User: The target is ornithine aminotransferase from Betaproteobacteria: MAGGRAAGLFGPGNHGSTFGGNPLACTAALTTLDCIEEEGLLANAERIGALIRQGFAEGLAGTSGVVDIRGHGLMIGVELDRPCGALVAQGLAAGLLINVTGDTVIRLLPPLNFSEADARELVARMLPLIKAFLAG

The starting design is a 92-residue minibinder: DLYLIMPAMYIAAYYLAEDDDPDLKRVIEAFDEMERNGFSKDTLKKFLEASKKFLKKIEKKNDSRNVRIFRRLFRSLARKYGLEVGFDVSNV

Computed backbone of the complex, before any changes:
Amino acid sequence: MAGGRAAGLFGPGNHGSTFGGNPLACTAALTTLDCIEEEGLLANAERIGALIRQGFAEGLAGTSGVVDIRGHGLMIGVELDRPCGALVAQGLAAGLLINVTGDTVIRLLPPLNFSEADARELVARMLPLIKAFLAG
Amino acid sequence: DLYLIMPAMYIAAYYLAEDDDPDLKRVIEAFDEMERNGFSKDTLKKFLEASKKFLKKIEKKNDSRNVRIFRRLFRSLARKYGLEVGFDVSNV
């Protein structure tokens, strides 16, 4: 998670396809590439977000103090039964950018190009942090 | 789908802005209001207006791939829902 927060997380785009110098053809090709990229990012958000929610559901099963696990794409919420603002500082110390909303909801905002490996790492790092918080 | 595009815009805005950016805060507040109170024409319009202002700001700073992707997500949402909610789409 720590490495994916920068403004340049997607890297430089490649819109350099040239179709014989025809400006209209070049414009159409660039628009098509942008549409495919947009659809890929949304599909990635849906798929990877589901993997993250499943990882939390499995890893927090039976853990007292977890009220709900929810989300829309890569916007993930984990609601606890108590105020959890302390997790912001604790997460930062562990290399994770965590938000807390409504006092009791952990909100995670992974970058749109988050990979399956990134998702597994996020869950692996978050589980002990959440469990330690709830135990102490 | 509204429940994929708006969270993706939120995430893109989150990673494109500096901490304490007031235009980012307005995008976040509009999204949070809609999540809390449910989708309505008023809440989607507020989100589109906040997103337009934020986009104008970040376009001045750079035209990176991330800015272009945020712009396309914004345009997709605005063109699909803007007229229905009374948002001016003439410059989208």
């Amino acid at each position: 998670m720590a490495g994916g927060r920068a403004a340049g997380l997607f890297g430089p785009g490649n819109h350099g396809s040239t179709f014989g110098g025809n400006p209209l053809a070049c414009t159409a090709a660039l628009t098509t590439l942008d549409c495919i990229e947009e659809e890929g990012l949304l599909a990635n958000a849906e798929r990877i977000g589901a993997l993250i929610r499943q990882g939390f559901a499995e890893g927090l099963a039976g853990t007292s103090g977890v009220v709900d696990i929810r989300g829309h794409g890569l916007m993930i919420g984990v609601e606890l039964d108590r105020p959890c603002g302390a997790l912001v500082a604790q997460g930062l110390a562990a290399g994770l950018l965590i938000n807390v909303t409504g006092d009791t909801v952990i909100r995670l905002l992974p970058p749109l190009n988050f990979s399956e490996a990134d998702a597994r790492e996020l869950v692996a790092r978050m589980l002990p942090l959440i469990k330690a918080f709830l135990a102490g | 789908d509204l429940y994929l595009i708006m969270p993706a815009m939120y995430i893109a805005a989150y990673y494109l802005a500096e901490d304490d950016d007031p235009d980012l805060k307005r995008v976040i507040e509009a999204f949070d209001e809609m999540e809390r109170n449910g989708f309505s024409k008023d809440t989607l319009k507020k989100f589109l207006e906040a997103s337009k202002k934020f986009l104008k700001k970040i376009e001045k700073k750079n035209d990176s791939r991330n800015v272009r992707i945020f712009r396309r997500l914004f345009r997709s949402l605005a063109r699909k829902y803007g007229l229905e909610v009374g948002f001016d789409v003439s410059n989208v």

How does it sit on the target?

Model: Binder helix 1 lays Ile11, Tyr10, Tyr14 and Tyr15 over a hydrophobic patch around target Leu109. From helix 2, Asp32 and Glu35 form salt bridges with target Arg107, while helix 4 faces an acidic stretch containing target Asp34, Glu37 and Glu38. All structures and outcomes here are computed rather than measured, and real binding may differ.

User: The first step mutates binder tyrosine 3 to methionine and serine 76 to arginine. What happens?

Model: Tyr3 rests against target His72, and Ser76 only grazes target Glu38. The predicted effect is positive, so this becomes the baseline, the design on which further mutations are made. Met3 keeps the histidine contact, while Arg76 forms salt bridges with target Glu38 and Glu39. That charge pairing plausibly helps, though the two mutations are not separated.

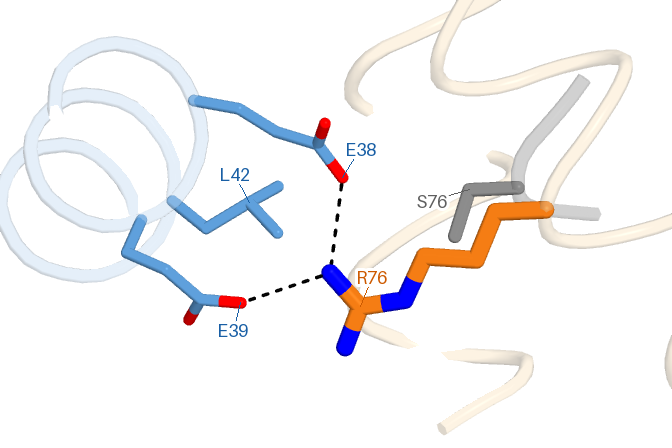
Serine 76 to arginine, with the old side chain gray, the new one orange, and target Glu38, Glu39 and Leu42 blue. The close-ups each come from a single predicted structure, whose polar contacts are dashed; the text goes by what most predictions agree on, which may be fewer bonds.

User: What about proline 7 to threonine with asparagine 66 to glutamate?

Model: Pro7 leans on target His72, and Asn66 has no lasting contact. Predicted binding is improved, and both mutations join the baseline. Thr7 hydrogen-bonds to the backbone of target His72 and touches target Met75, while Glu66 brushes target Phe10. The added bond, or removing proline from a helix, may explain the gain.

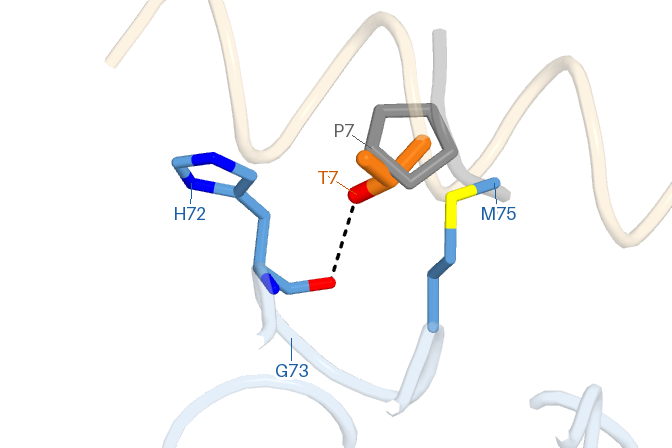
Proline 7 to threonine beside target His72, Gly73 and Met75.

User: And isoleucine 5 to methionine, tyrosine 10 to arginine, isoleucine 11 to leucine and leucine 73 to arginine?

Model: Ile5 skims target Leu42, Tyr10 hydrogen-bonds to target Arg107, Ile11 sits in the hydrophobic patch, and Leu73 meets target Glu38 and Leu42. The step is computed to be highly unfavorable and is discarded. No reliable pose emerges, so repulsion between Arg10 and target Arg107 is only a guess.

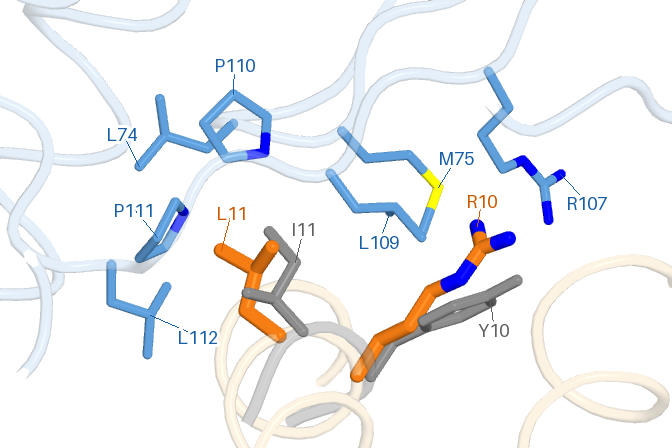
Isoleucine 11 to leucine and tyrosine 10 to arginine, overlaid on the earlier pose near target Leu74, Arg107 and Leu109.

User: Leucine 4 to arginine, threonine 7 to isoleucine, isoleucine 11 to serine and arginine 65 to glutamate?

Model: Leu4 touches target Leu42 and Glu46, Thr7 bonds to target His72, Ile11 covers the patch, and Arg65 pairs with target Glu37. Predicted binding is greatly reduced, so the baseline stays. The variant cannot be placed with confidence. Serine may leave the patch uncovered, but any of the four could contribute.

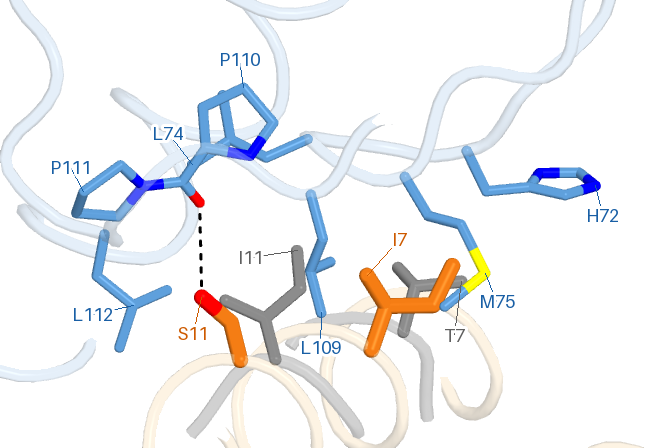
Isoleucine 11 to serine and threonine 7 to isoleucine, with target His72, Leu74 and Leu109.

User: How about alanine 12 to valine, methionine 34 to glycine, aspartate 63 to serine and leucine 83 to lysine?

Model: Ala12 just reaches target Leu112, and the others make no regular contact. This step is predicted to stabilize the complex, and all four mutations enter the baseline. Val12 now sits against target Leu112, while the rest remain off the interface. Fuller hydrophobic packing is a reasonable explanation, though valine is not tested alone.

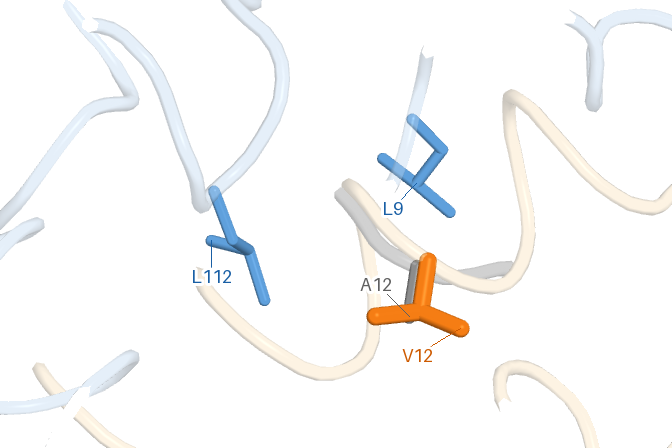
Alanine 12 to valine near target Leu9 and Leu112.

User: What follows from leucine 4 to glutamate and tyrosine 15 to phenylalanine?

Model: Leu4 lies against target Leu42 and Glu46, and Tyr15 hydrogen-bonds to the backbone of target Leu109. The predicted effect is strongly negative, and neither is kept. Glu4 brings a like charge near target Glu46. Phe15 contacts target Pro110 and Pro111 but lacks the bonding hydroxyl, and Thr7 loses its backbone bond too. Repulsion and lost bonds probably add up.

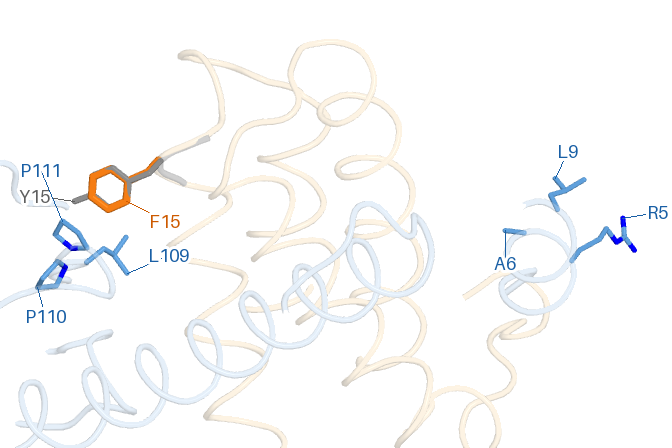
Tyrosine 15 to phenylalanine beside target Leu109, Pro110 and Pro111.

User: Threonine 7 to valine, valine 12 to phenylalanine, tyrosine 14 to phenylalanine and glutamate 35 to serine?

Model: Thr7 and Tyr14 hydrogen-bond to target His72 and Asn99 respectively, Val12 touches target Leu112, and Glu35 pairs with target Arg107. The variant is predicted to bind more weakly and is dropped. Phe12 additionally reaches target Leu41, but those polar links all disappear, which likely outweighs the extra packing.

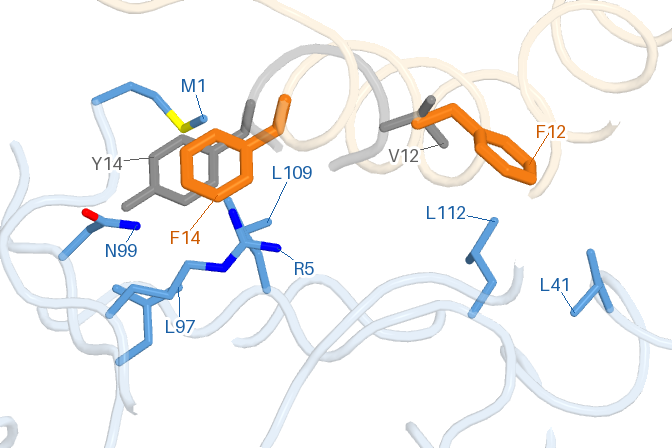
Tyrosine 14 and valine 12, each to phenylalanine, with target Leu41, Asn99 and Leu112.

User: And glutamate 18 to glutamine with phenylalanine 70 to tyrosine?

Model: Neither original residue engages the target consistently. Predicted binding is essentially unchanged, and the baseline holds. The replacements find no partners either, which probably explains it.

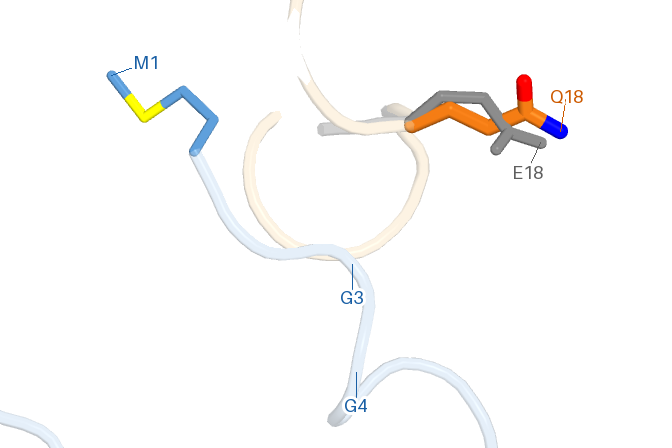
Glutamate 18 to glutamine, with target Met1, Gly3 and Gly4.

User: Aspartate 20 to glycine and glutamate 84 to aspartate?

Model: Asp20, in a loop, and Glu84, in helix 4, lie outside the interface. The step is computed to be neutral and is not adopted. Both new residues also stay clear of the target.

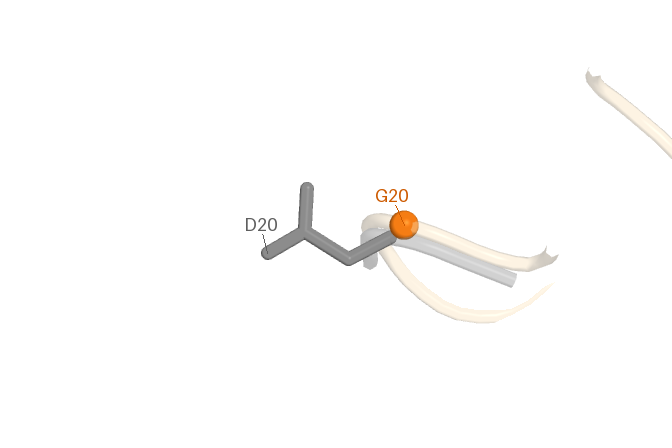
Aspartate 20 to glycine, with no target residue near enough to draw.

User: What if the step takes methionine 3 to tyrosine and glutamate 66 to asparagine, as at the start?

Model: Met3 contacts target His72, and Glu66 now lies against target Leu9 and Phe10. Predicted binding is about the same, so the baseline keeps Met3 and Glu66. Tyr3 still meets the histidine and Asn66 the phenylalanine. This hints that Arg76 and Thr7 matter more in the earlier paired gains.

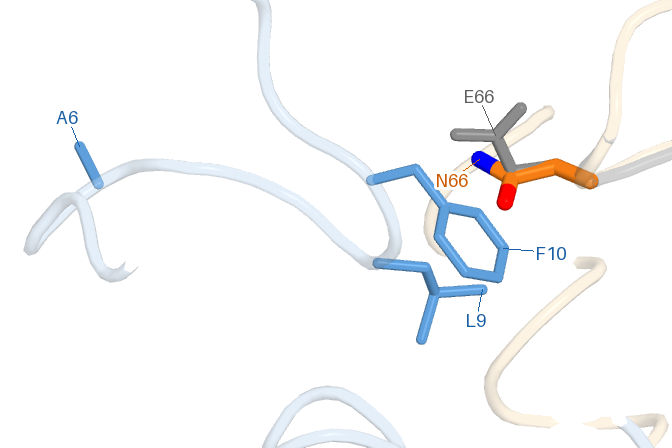
Glutamate 66 to asparagine near target Ala6, Leu9 and Phe10.

User: Methionine 3 to glutamine, alanine 8 to tyrosine, leucine 16 to asparagine and leucine 73 to isoleucine?

Model: Met3 touches target His72, Ala8 target Leu112, and Leu73 target Glu38 and Leu42, while Leu16 has no stable partner. The set is predicted to destabilize the complex severely and is rejected. Without a trustworthy pose the cause is uncertain, though tyrosine may be too bulky for alanine's space.

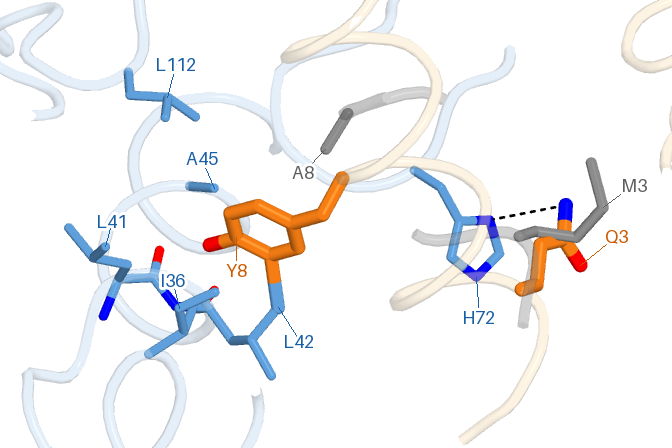
Alanine 8 to tyrosine and methionine 3 to glutamine, with target Leu42, His72 and Leu112.

User: How do glutamate 66 to serine and arginine 72 to lysine fare?

Model: Glu66 meets target Leu9 and Phe10, and Arg72 forms a salt bridge with target Glu38. The predicted effect is negligible, leaving the baseline in place. Ser66 loses contact, but Lys72 pairs with target Asp34 and Arg76 with target Glu39. The acidic stretch seems to offer alternative partners for positive charges.

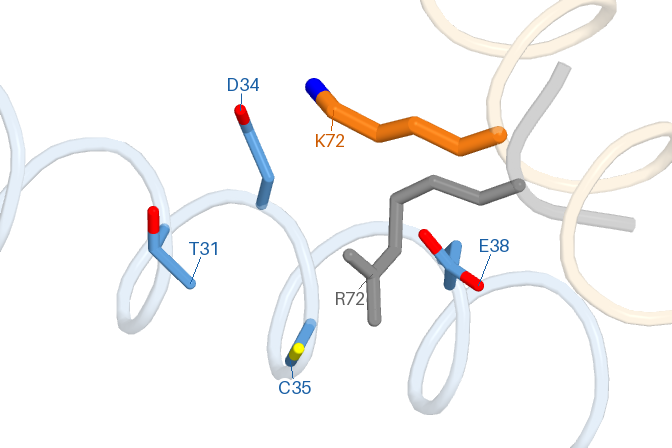
Arginine 72 to lysine beside target Asp34, Cys35 and Glu38.

User: Threonine 7 to isoleucine, glutamate 18 to arginine, lysine 57 to serine and arginine 65 to glutamate?

Model: Thr7 and Arg65 bond to the target backbone at His72 and Asn14 respectively, and the other two lack steady contacts. This variant is predicted to bind far more weakly and is set aside. Ile7 touches target His72 and Met75 without the hydrogen bond, and Glu65 approaches the like charge of target Glu37. Both could be costly.

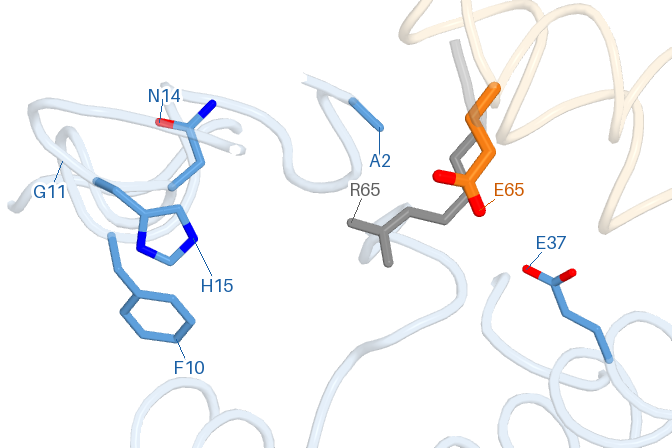
Arginine 65 to glutamate near target Phe10, Asn14 and Glu37.

User: And arginine 65 to glutamate with glutamate 66 to phenylalanine?

Model: Arg65 contacts target Asn14 and Glu37, and Glu66 target Leu9 and Phe10. Predicted binding is reduced, so neither is retained. Glu65 again faces target Glu37, suggesting repulsion, while Phe66 merely grazes target Gly11, so lost packing may contribute too.

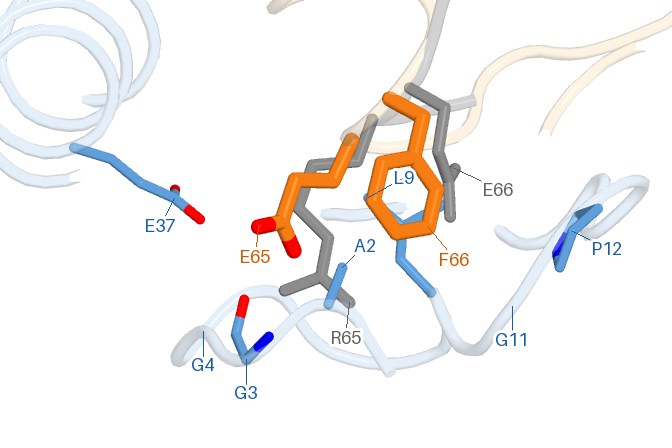
Arginine 65 to glutamate and glutamate 66 to phenylalanine, with target Leu9, Gly11 and Glu37.

User: What about alanine 17 to threonine and isoleucine 69 to alanine?

Model: Ala17 is a loop residue off the interface, whereas Ile69 nestles among target Phe10, Asp34 and Glu38. The pair is computed to be unfavorable, and the baseline stands. Neither replacement holds a contact, so alanine is probably too short to fill isoleucine's place.

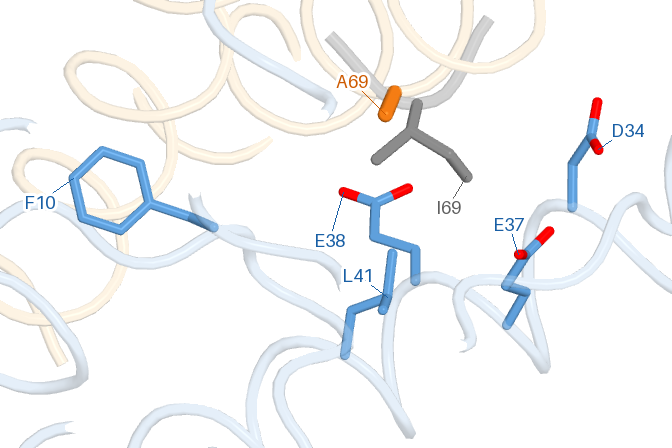
Isoleucine 69 to alanine among target Phe10, Asp34 and Glu38.

User: Tyrosine 10 to histidine, glutamate 18 to serine, and arginines 65 and 68 to histidine?

Model: Tyr10 bonds to target Arg107, Arg65 to target Asn14, and Arg68 pairs with target Asp34, while Glu18 has no partner. The predicted effect is strongly negative, and the step is discarded. No dependable pose is available, but histidine, shorter and mostly uncharged, may be unable to maintain those links.

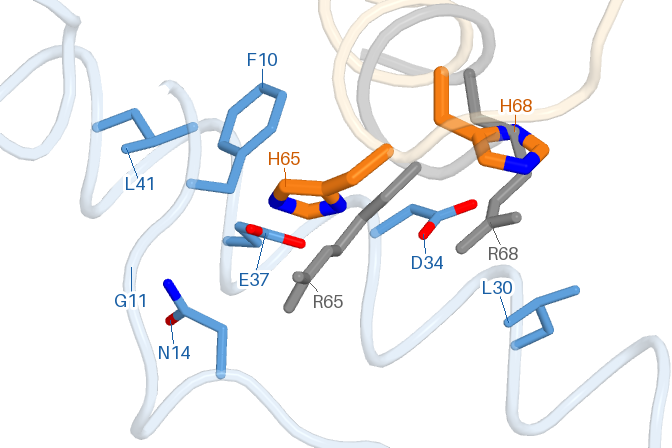
Arginines 65 and 68 to histidine, overlaid on the earlier pose near target Asn14, Asp34 and Glu37.

User: Leucine 4 to phenylalanine, alanine 8 to glutamate, leucine 16 to methionine and alanine 17 to leucine?

Model: Leu4 rests on target Leu42 and Glu46, and Ala8 on target Leu112; the other two are off the interface. Predicted binding is sharply reduced, and the baseline remains. The binder shifts, with Phe4 reaching target Gly73 and Glu8 bonding to the backbone of target Leu74. Ile11 loses target Leu112, and Tyr14 its bond to target Asn99, suggesting that the larger side chains push helix 1 out of place.

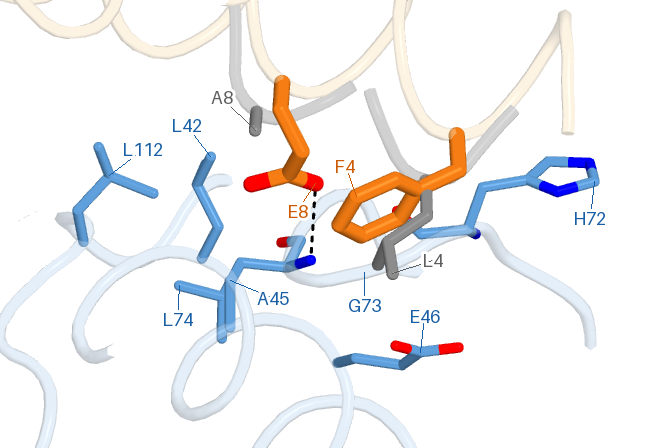
Leucine 4 to phenylalanine and alanine 8 to glutamate, with target Glu46, Gly73, Leu74 and Leu112.

User: Which design comes out best, and what does this target want?

Model: The best is the baseline set in the fifth step: DLMLIMTAMYIVAYYLAEDDDPDLKRVIEAFDEGERNGFSKDTLKKFLEASKKFLKKIEKKNSSREVRIFRRLFRRLARKYGKEVGFDVSNV

It carries Met3, Thr7, Val12, Gly34, Ser63, Glu66, Arg76 and Lys83. It is predicted to bind far more tightly than the start, with a confidently modelled interface.

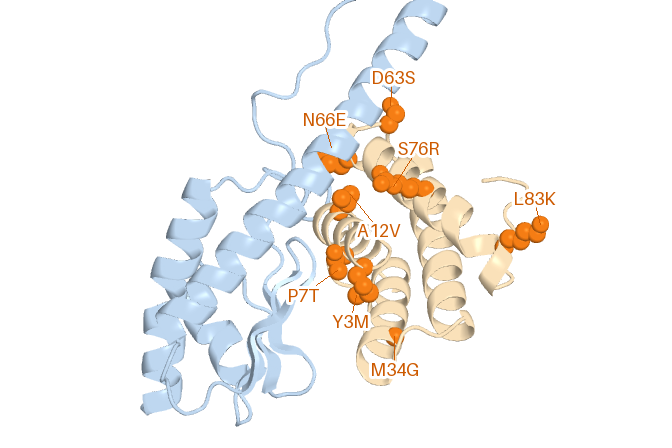
The whole final complex, with the target pale blue, the binder pale orange, and side chains that differ from the start as orange spheres.

Because the mutations come in groups, the preferences at single positions are inferences. On binder helix 1, the predictions favor closely fitting hydrophobic side chains: Leu4 against target Leu42, and a small Ala8 with Ile11 and Val12 around target Leu112. They also favor hydroxyl groups bordering that patch, with Thr7 and Tyr15 bonding to the target backbone, Tyr10 to target Arg107, and Tyr14 to target Asn99.

On helix 2, the favored design keeps Phe31 against target Met75 and acidic Asp32 and Glu35 beside target Arg107. Helix 4 does best with hydrophobic Ile69 and Leu73 amid positive side chains at 65, 68, 72 and 76, facing the target's acidic stretch. Lysine appears acceptable at 72, and binder positions 3 and 66 tolerate some variety.

The predictions disfavor designs that put acids at binder positions 4 or 65, enlarge position 8, shrink 11 or 69, or strip the hydrogen-bonding hydroxyls from helix 1.